Antibody variants against an Actinomadura peptidase inhibitor

The site posed a problem of mixed chemistry. On this peptidase inhibitor family I36 protein from Actinomadura, glycines and small hydrophobic residues lay among acidic, basic and other polar groups, so an antibody Fv had to cover nonpolar surface without stripping water from polar atoms and leaving them unpaired. All structures and outcomes here were computed rather than measured, and real binding may differ.

Target: MTVIMAATMGAALPPGAPSVPSTSPSVPHENYGNVGDIPKCRPGHVCAAVAYDGKYHVFDFYRYGTYRLSNWRGRGALVNEQAGGAAARIYDRSGAETACVAAGTATAGADWNRAAKIKLTTVRC

Starting Fv: VH: QVQLVQSGAEVKKPGASVKVSCKASGYRFAVYIFNWVRQAPGQGLEWMGWISALTADENYAQKVQGRVTMTADTSTSTAYMDLRSLRSDDTAVYYCARGAPLFMKPSKPVWGQGTTVTVSS VL: DIVMTQTPLSLSVTPGQPASISCKSSQSLLYRGGNNYLYWYLQKPGQPPQLLIYKASNRESGVPDRFSGSGSGTDFTLKISRVEAEDVGIYYCMQYVNNTTTFGQGTKVEIK

Structure prediction before any mutation:
């Protein structure tokens, strides 16, 4: 059995499981096939877009806290409509902070493949 | 106040490539989708595709699929359209247009001034 | 691709008279939630296109109320109740369904 020698050769390997992107704890979310239908991120909220199955799956975060990400893949975005010094922080699977998105700002090209958590906090970037 | 300023006119030979830039001024470049639309002399508008500065997703018109690459560079607030294997019928004015924002209320589209690309032997 | 067909392709109008432009799509533009993803643009001579009507019937900010859009599904109409000299140019309908866009052929509007 020679499976060991060529394990991660191919760009031909499928993406991970076809599971729907989710968070824990769960937050309101919808998917949108036409990007022009994605709603405005509400004041005080943080909104994230994740590509899935040819659509954007959009998650709406409001409460401070830590949210674990499951099946988030590809590039996407996070927009922070919180007030003041509030921040949205993105962490990878090693626990390293990969982005801090200040209130009133956004991060484009977020790499969801490495992202494990989003934390909404009052601690300024 | 958002403005889209495009790169200058280009004269190219058949088989070459052209890369047109579209620099946005203003807040929140990264939340917008940028369309590219061209117009041959005396002809109507032809949509070529769009690129999302937010997600890096792209979508191309069938006519140019395989010959075009659209990109967005958030560090410079610039969208690009690279058209390869040029033919004489690619002669046109090329417009960039800022489309609907993601996560924001609808806003009025903003168009660049246009870039003339001439493809001739 | 969704084909957009405009009629007429050219229209000569006496100032102050109404004008009407038809746009027909090869597929329904009516989406869930009751929105028709149909847009009307005006391209004045020497200028980039400008949006007049979004989602079939909504006037864009700053567009005079003499412009109105109507229709649903596959058949749409732009009306100008009283054409003024500043309204000359080429009018395009445009669809935006399934992340793709196509324009109609354009209708040139001139003053007699």

Residues are numbered sequentially along each chain, and the binder's are marked VH or VL. Each trial was compared with the working design, the best so far. At first this was the starting Fv, which had no reliable pose on the target and hence no contacts that could be assigned.

Trial 1 combined L to D at VH position 54, in CDR-H2, with F to L at VH position 103, in CDR-H3. Against the target, the variant was predicted to perform worse than the working design. Its pose was also uncertain, and the cost of adding a charge could not be separated from that of removing a ring.

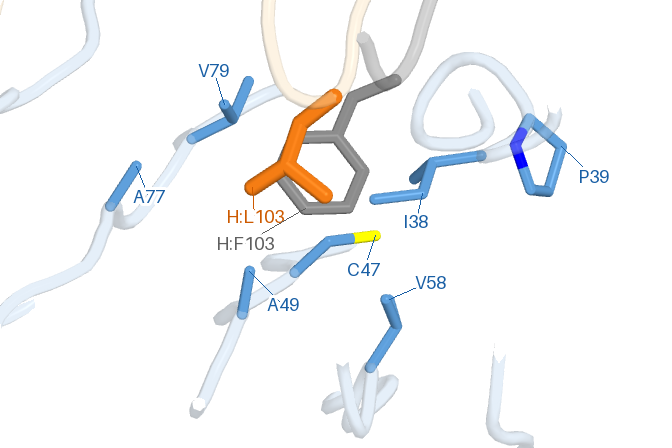
F to L at VH position 103, with the old side chain gray, the new one orange and target residues, including I38, C47 and V79, blue. Dashes in these pictures mark polar contacts in a single prediction; the text follows the consensus of the predictions, so the two can differ.

Trial 2 changed N to Y at VL position 99, in CDR-L3. As a result, predicted affinity was lost. A large phenol may have fitted poorly where a small amide had been, though there was no dependable pose to check this against.

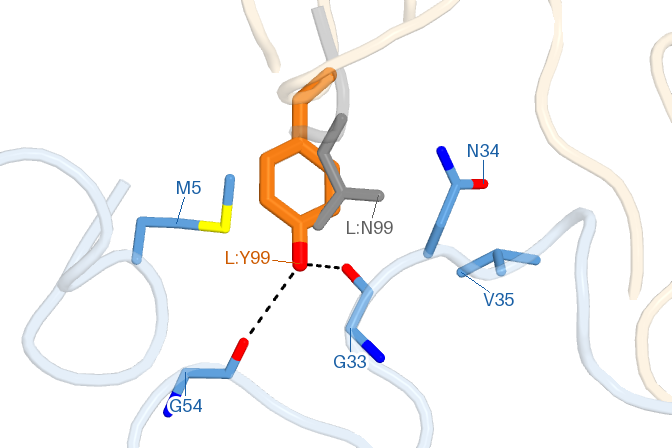
N to Y at VL position 99, with target G33, N34 and V35.

Trial 3 paired I to V at VH position 33, in CDR-H1, with F to Y at VH position 103. The computed effect on binding was unfavorable. One substitution removed only a methyl group and the other added only a hydroxyl, but the complex remained ill defined and either could have been responsible.

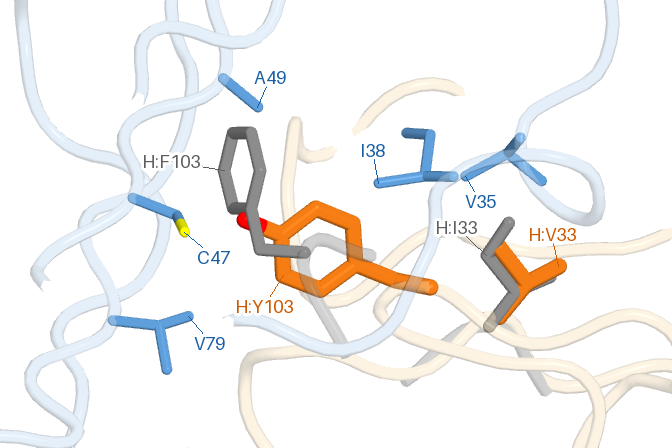
F to Y at VH position 103 and I to V at VH position 33, with target V35, I38 and V79 and the old binder overlaid on the new pose.

Trial 4 changed N to P at VL position 99. This impaired modelled binding, again without a settled pose. Proline restricts the backbone and lacks an amide hydrogen, but since tyrosine had also fared worse, the simpler inference was that asparagine itself contributed something.

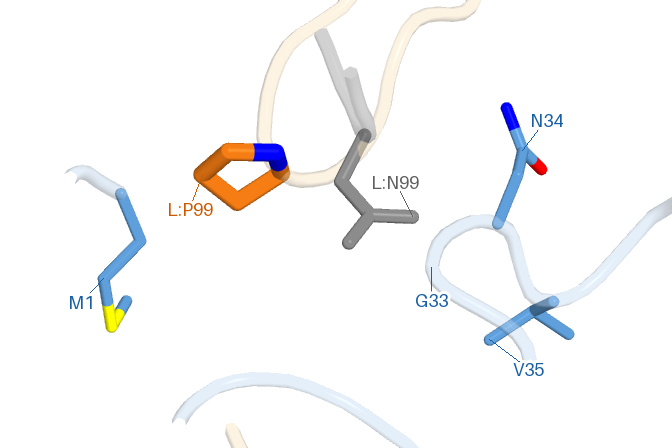
N to P at VL position 99, with target G33, N34 and V35.

Trial 5 changed F to I at VH position 103. With isoleucine in place, predicted binding fell. No contacts could be trusted, but this substitution was made alone, and it suggested that hydrophobicity was not enough without the size or flat shape of the ring.

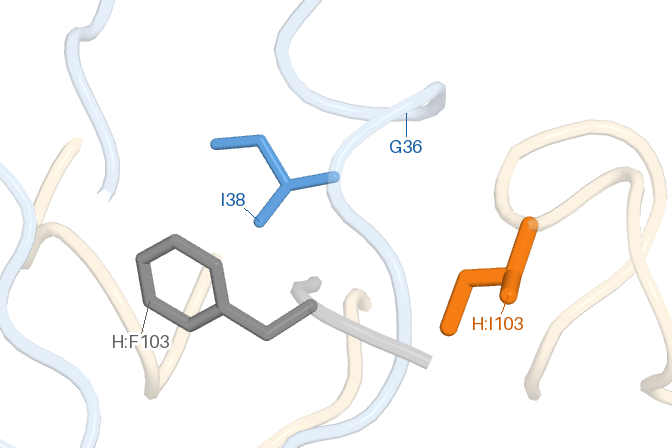
F to I at VH position 103, with target G36 and I38 and the old binder overlaid on the new pose.

Trial 6 changed M to E at VH position 104, in CDR-H3. The variant was predicted to perform on par with the working design and was not kept. Its placement stayed uncertain, although tolerance of a charge hinted that this side chain was not tightly buried.

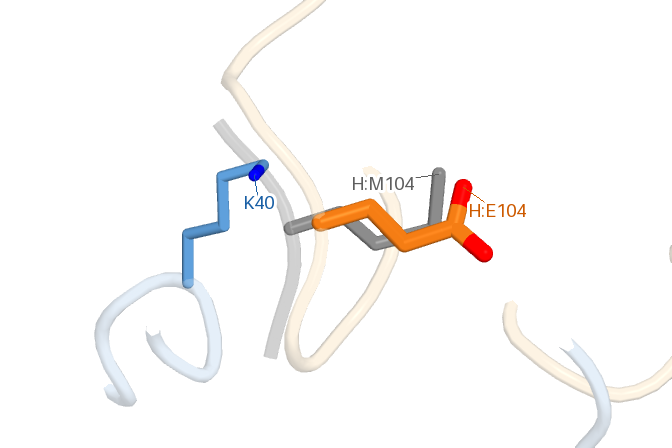
M to E at VH position 104, with target K40.

Trial 7 changed T to D at VH position 55, in CDR-H2. The substitution cost affinity in the prediction. A carboxylate is expensive to take out of water, which might have mattered here, but no firm pose supported that idea.

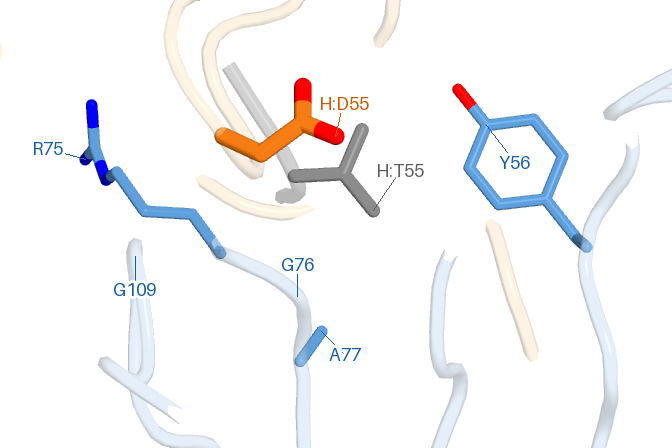
T to D at VH position 55, with target Y56, R75 and G76.

Trial 8 combined Y to K at VL position 31, in CDR-L1, with Y to G at VL position 96, in CDR-L3. For modelled binding, the pair was unfavorable. The geometry remained unresolved. Losing either ring could have removed packing surface, and glycine could also have loosened its loop.

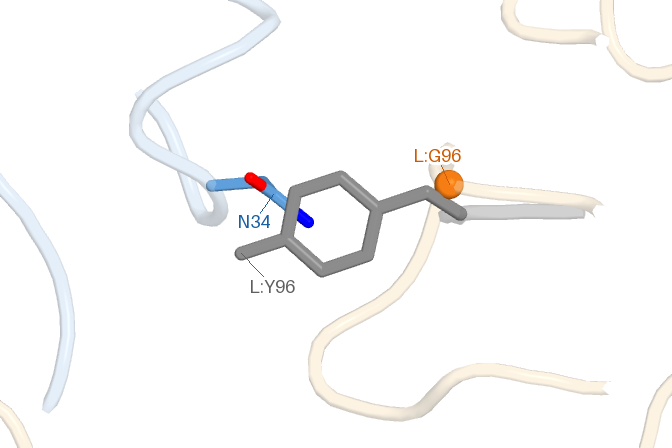
Y to G at VL position 96, with target N34 and the old binder overlaid on the new pose.

Trial 9 changed F to E at VH position 103. This weakened predicted binding. There was still no reliable pose, but with both an aliphatic and an acidic replacement faring worse, the position appeared to prefer the phenyl ring.

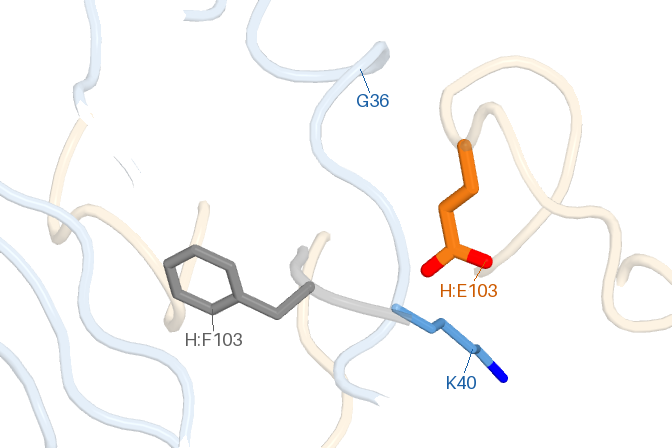
F to E at VH position 103, with target G36 and K40 and the old binder overlaid on the new pose.

Trial 10 changed V to H at VH position 31, in CDR-H1. With histidine in place, predicted binding rose sharply, and this variant became the working design. The complex now had a defined pose, yet VH H31 only grazed target V79 and A106, too little to explain so large a gain. Histidine may have suited a partly exposed rim better than valine, or favored a loop shape that let the rest of the Fv settle.

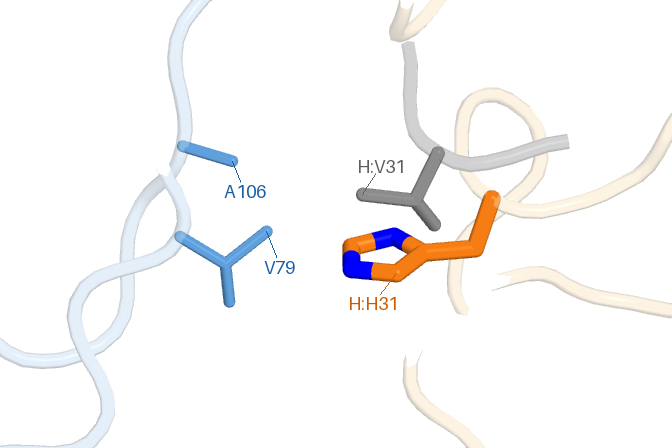
V to H at VH position 31, with target V79 and A106.

Trial 11 changed A to L at VH position 100, in CDR-H3, where alanine rested against target G36. The variant was expected to perform worse than the working design. Leucine still met target G36, while VH H31 now packed against target V79 and VH F103 reached target A48. These added contacts did not explain the loss. Perhaps the larger side chain strained a close approach for which a methyl group was sufficient.

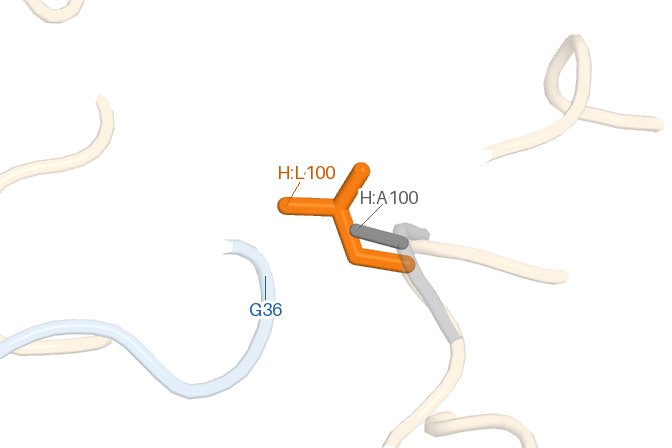
A to L at VH position 100, with target G36.

Trial 12 changed F to H at VH position 103. The phenylalanine sat among target I38, C41, C47, A49, V58 and V79, and its backbone hydrogen-bonded to the backbones of target I38 and C41. As a result of the substitution, a great deal of predicted affinity was lost. The Fv could no longer be placed with confidence. A polar imidazole was probably a poor occupant for this hydrophobic pocket, and the earlier replacements suggested that shape mattered as well.

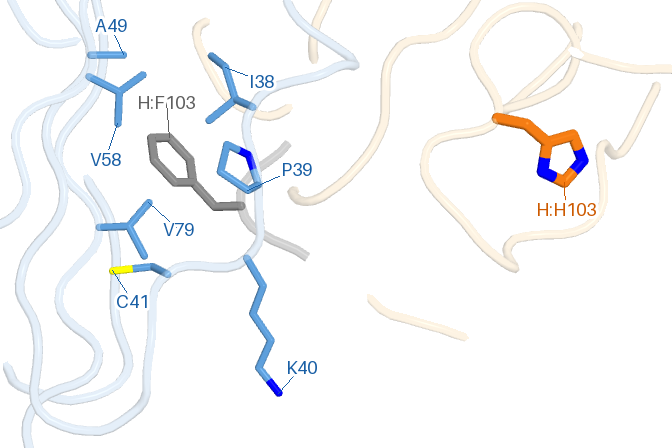
F to H at VH position 103, with target I38, C41, V58 and V79 and the variant overlaid on the earlier pose.

Trial 13 changed A to N at VH position 56, in CDR-H2. The alanine lay against target R75 and hydrogen-bonded to it through its own backbone. The substitution had essentially no effect on computed binding and was not carried forward. Asparagine kept the hydrogen bond but lost the packing, which suggested that this packing was worth little.

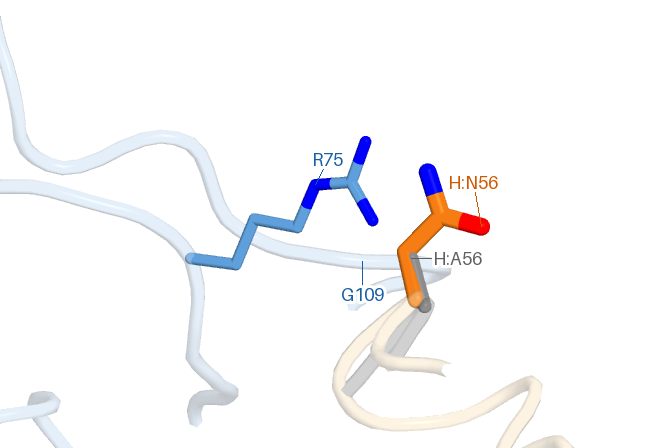
A to N at VH position 56, with target R75 and G109.

Trial 14 combined L to H at VH position 102, in CDR-H3, with Y to H at VL position 96. The leucine touched target V35, while the tyrosine lay against target N34 and made a backbone hydrogen bond to it. The pair severely impaired predicted binding. VH H102 still touched target V35, and VL H96 kept the hydrogen bond but not the packing. Elsewhere, VH W50 lost contact with target V35, and the backbone hydrogen bonds from VH A56 to target R75 and from VH F103 to target I38 disappeared. The Fv seemed to have shifted on its site, though neither histidine could be blamed individually.

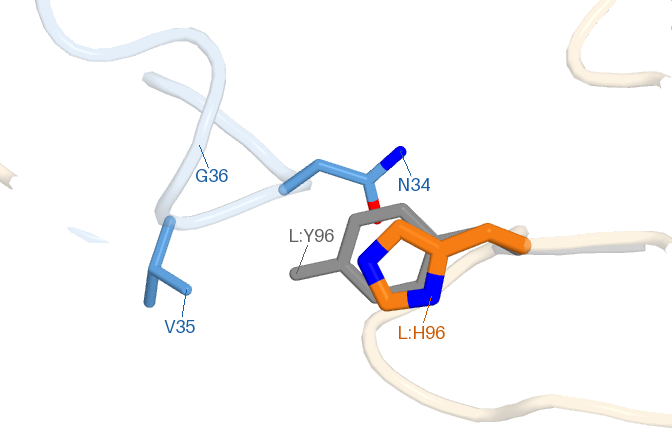
Y to H at VL position 96, with target N34, V35 and G36.

Trial 15 paired M to R at VH position 104 with N to Q at VL position 98, in CDR-L3. The methionine only brushed target P39 and K40, and the asparagine's backbone hydrogen-bonded to target N34. With both substitutions in place, modelled binding fell. VL Q98 retained that bond. VH R104 formed a salt bridge with target E81, but VH R28 lost its own bridge to the same glutamate. The new arginine may simply have displaced an existing partner, although a cost from the glutamine could not be excluded.

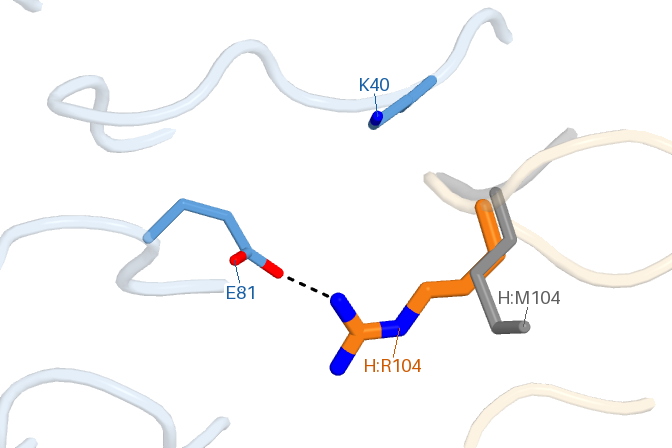
M to R at VH position 104, with target K40 and E81.

Trial 16 combined T to L at VH position 55 with R to E at VL position 32, in CDR-L1. The threonine touched target Y56 and G76, and the arginine had no persistent contact with the target. The variant was predicted to perform better than the working design and replaced it. VH L55 kept the threonine's contacts and extended to target V35. VL E32 formed a salt bridge with target K55, lay against target Y32 and hydrogen-bonded to the backbone of target G33, although it came close to the like charge of target D37.

Nearby, VH L102 gained packing against target I38, as did VL Y31 against target N34, and VL Y96 gained a hydrogen bond to the backbone of target G36. A nonpolar preference at VH position 55 would fit the earlier loss with aspartate, and the charge reversal plausibly suited the target's lysine, but neither substitution was tested alone.

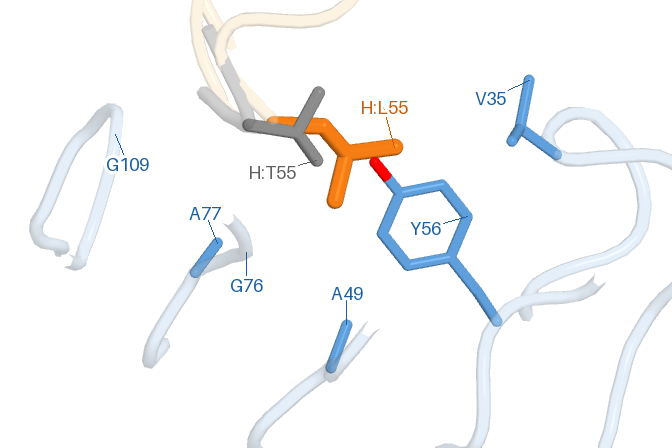
T to L at VH position 55, with target V35, Y56 and G76.

The best design overall therefore carried V to H at VH position 31, T to L at VH position 55 and R to E at VL position 32. It was predicted to bind far better than the start, with a confidently modelled interface.

Final Fv: VH: QVQLVQSGAEVKKPGASVKVSCKASGYRFAHYIFNWVRQAPGQGLEWMGWISALLADENYAQKVQGRVTMTADTSTSTAYMDLRSLRSDDTAVYYCARGAPLFMKPSKPVWGQGTTVTVSS VL: DIVMTQTPLSLSVTPGQPASISCKSSQSLLYEGGNNYLYWYLQKPGQPPQLLIYKASNRESGVPDRFSGSGSGTDFTLKISRVEAEDVGIYYCMQYVNNTTTFGQGTKVEIK

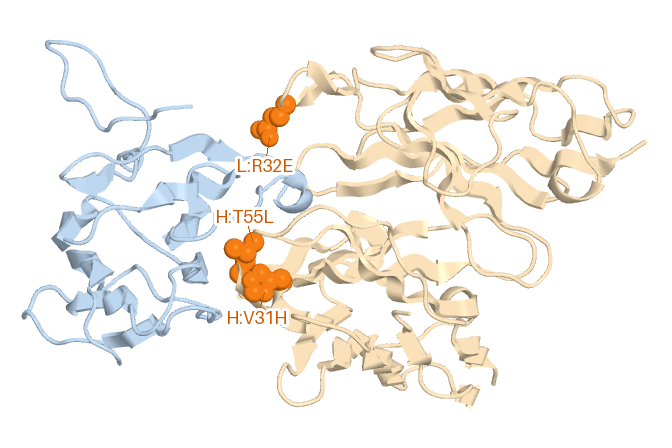
The final complex, with the target pale blue, the binder pale orange and side chains that differ from the start as orange spheres.

The predictions favored a binder that filled the target's hydrophobic pocket with VH F103 and paired that residue's backbone with target I38 and C41. Nonpolar side chains surrounded this anchor: VH I33, W50 and L55 on target V35, VH L102 on target I38, VH L54 on target A77 and V79, and the small VH A100 on target G36. Histidine was strongly preferred to valine at VH position 31, for reasons the contacts left open.

The favored polar surface gathered VL Y31, Y96, N98 and N99 around target N34 and its neighboring backbone. It also matched charges, setting VH R28 against target E81, VL K55 against target D37 and VL E32 against target K55. VH positions 56 and 104 each tolerated a substitution without benefit. The predictions argued against replacing VH F103 or VL N99, enlarging VH A100, or putting an acid at VH position 55. On the weaker evidence of paired substitutions, they also discouraged making VH L54 or L102 polar, removing the VL tyrosines beside target N34, or adding a rival partner for target E81.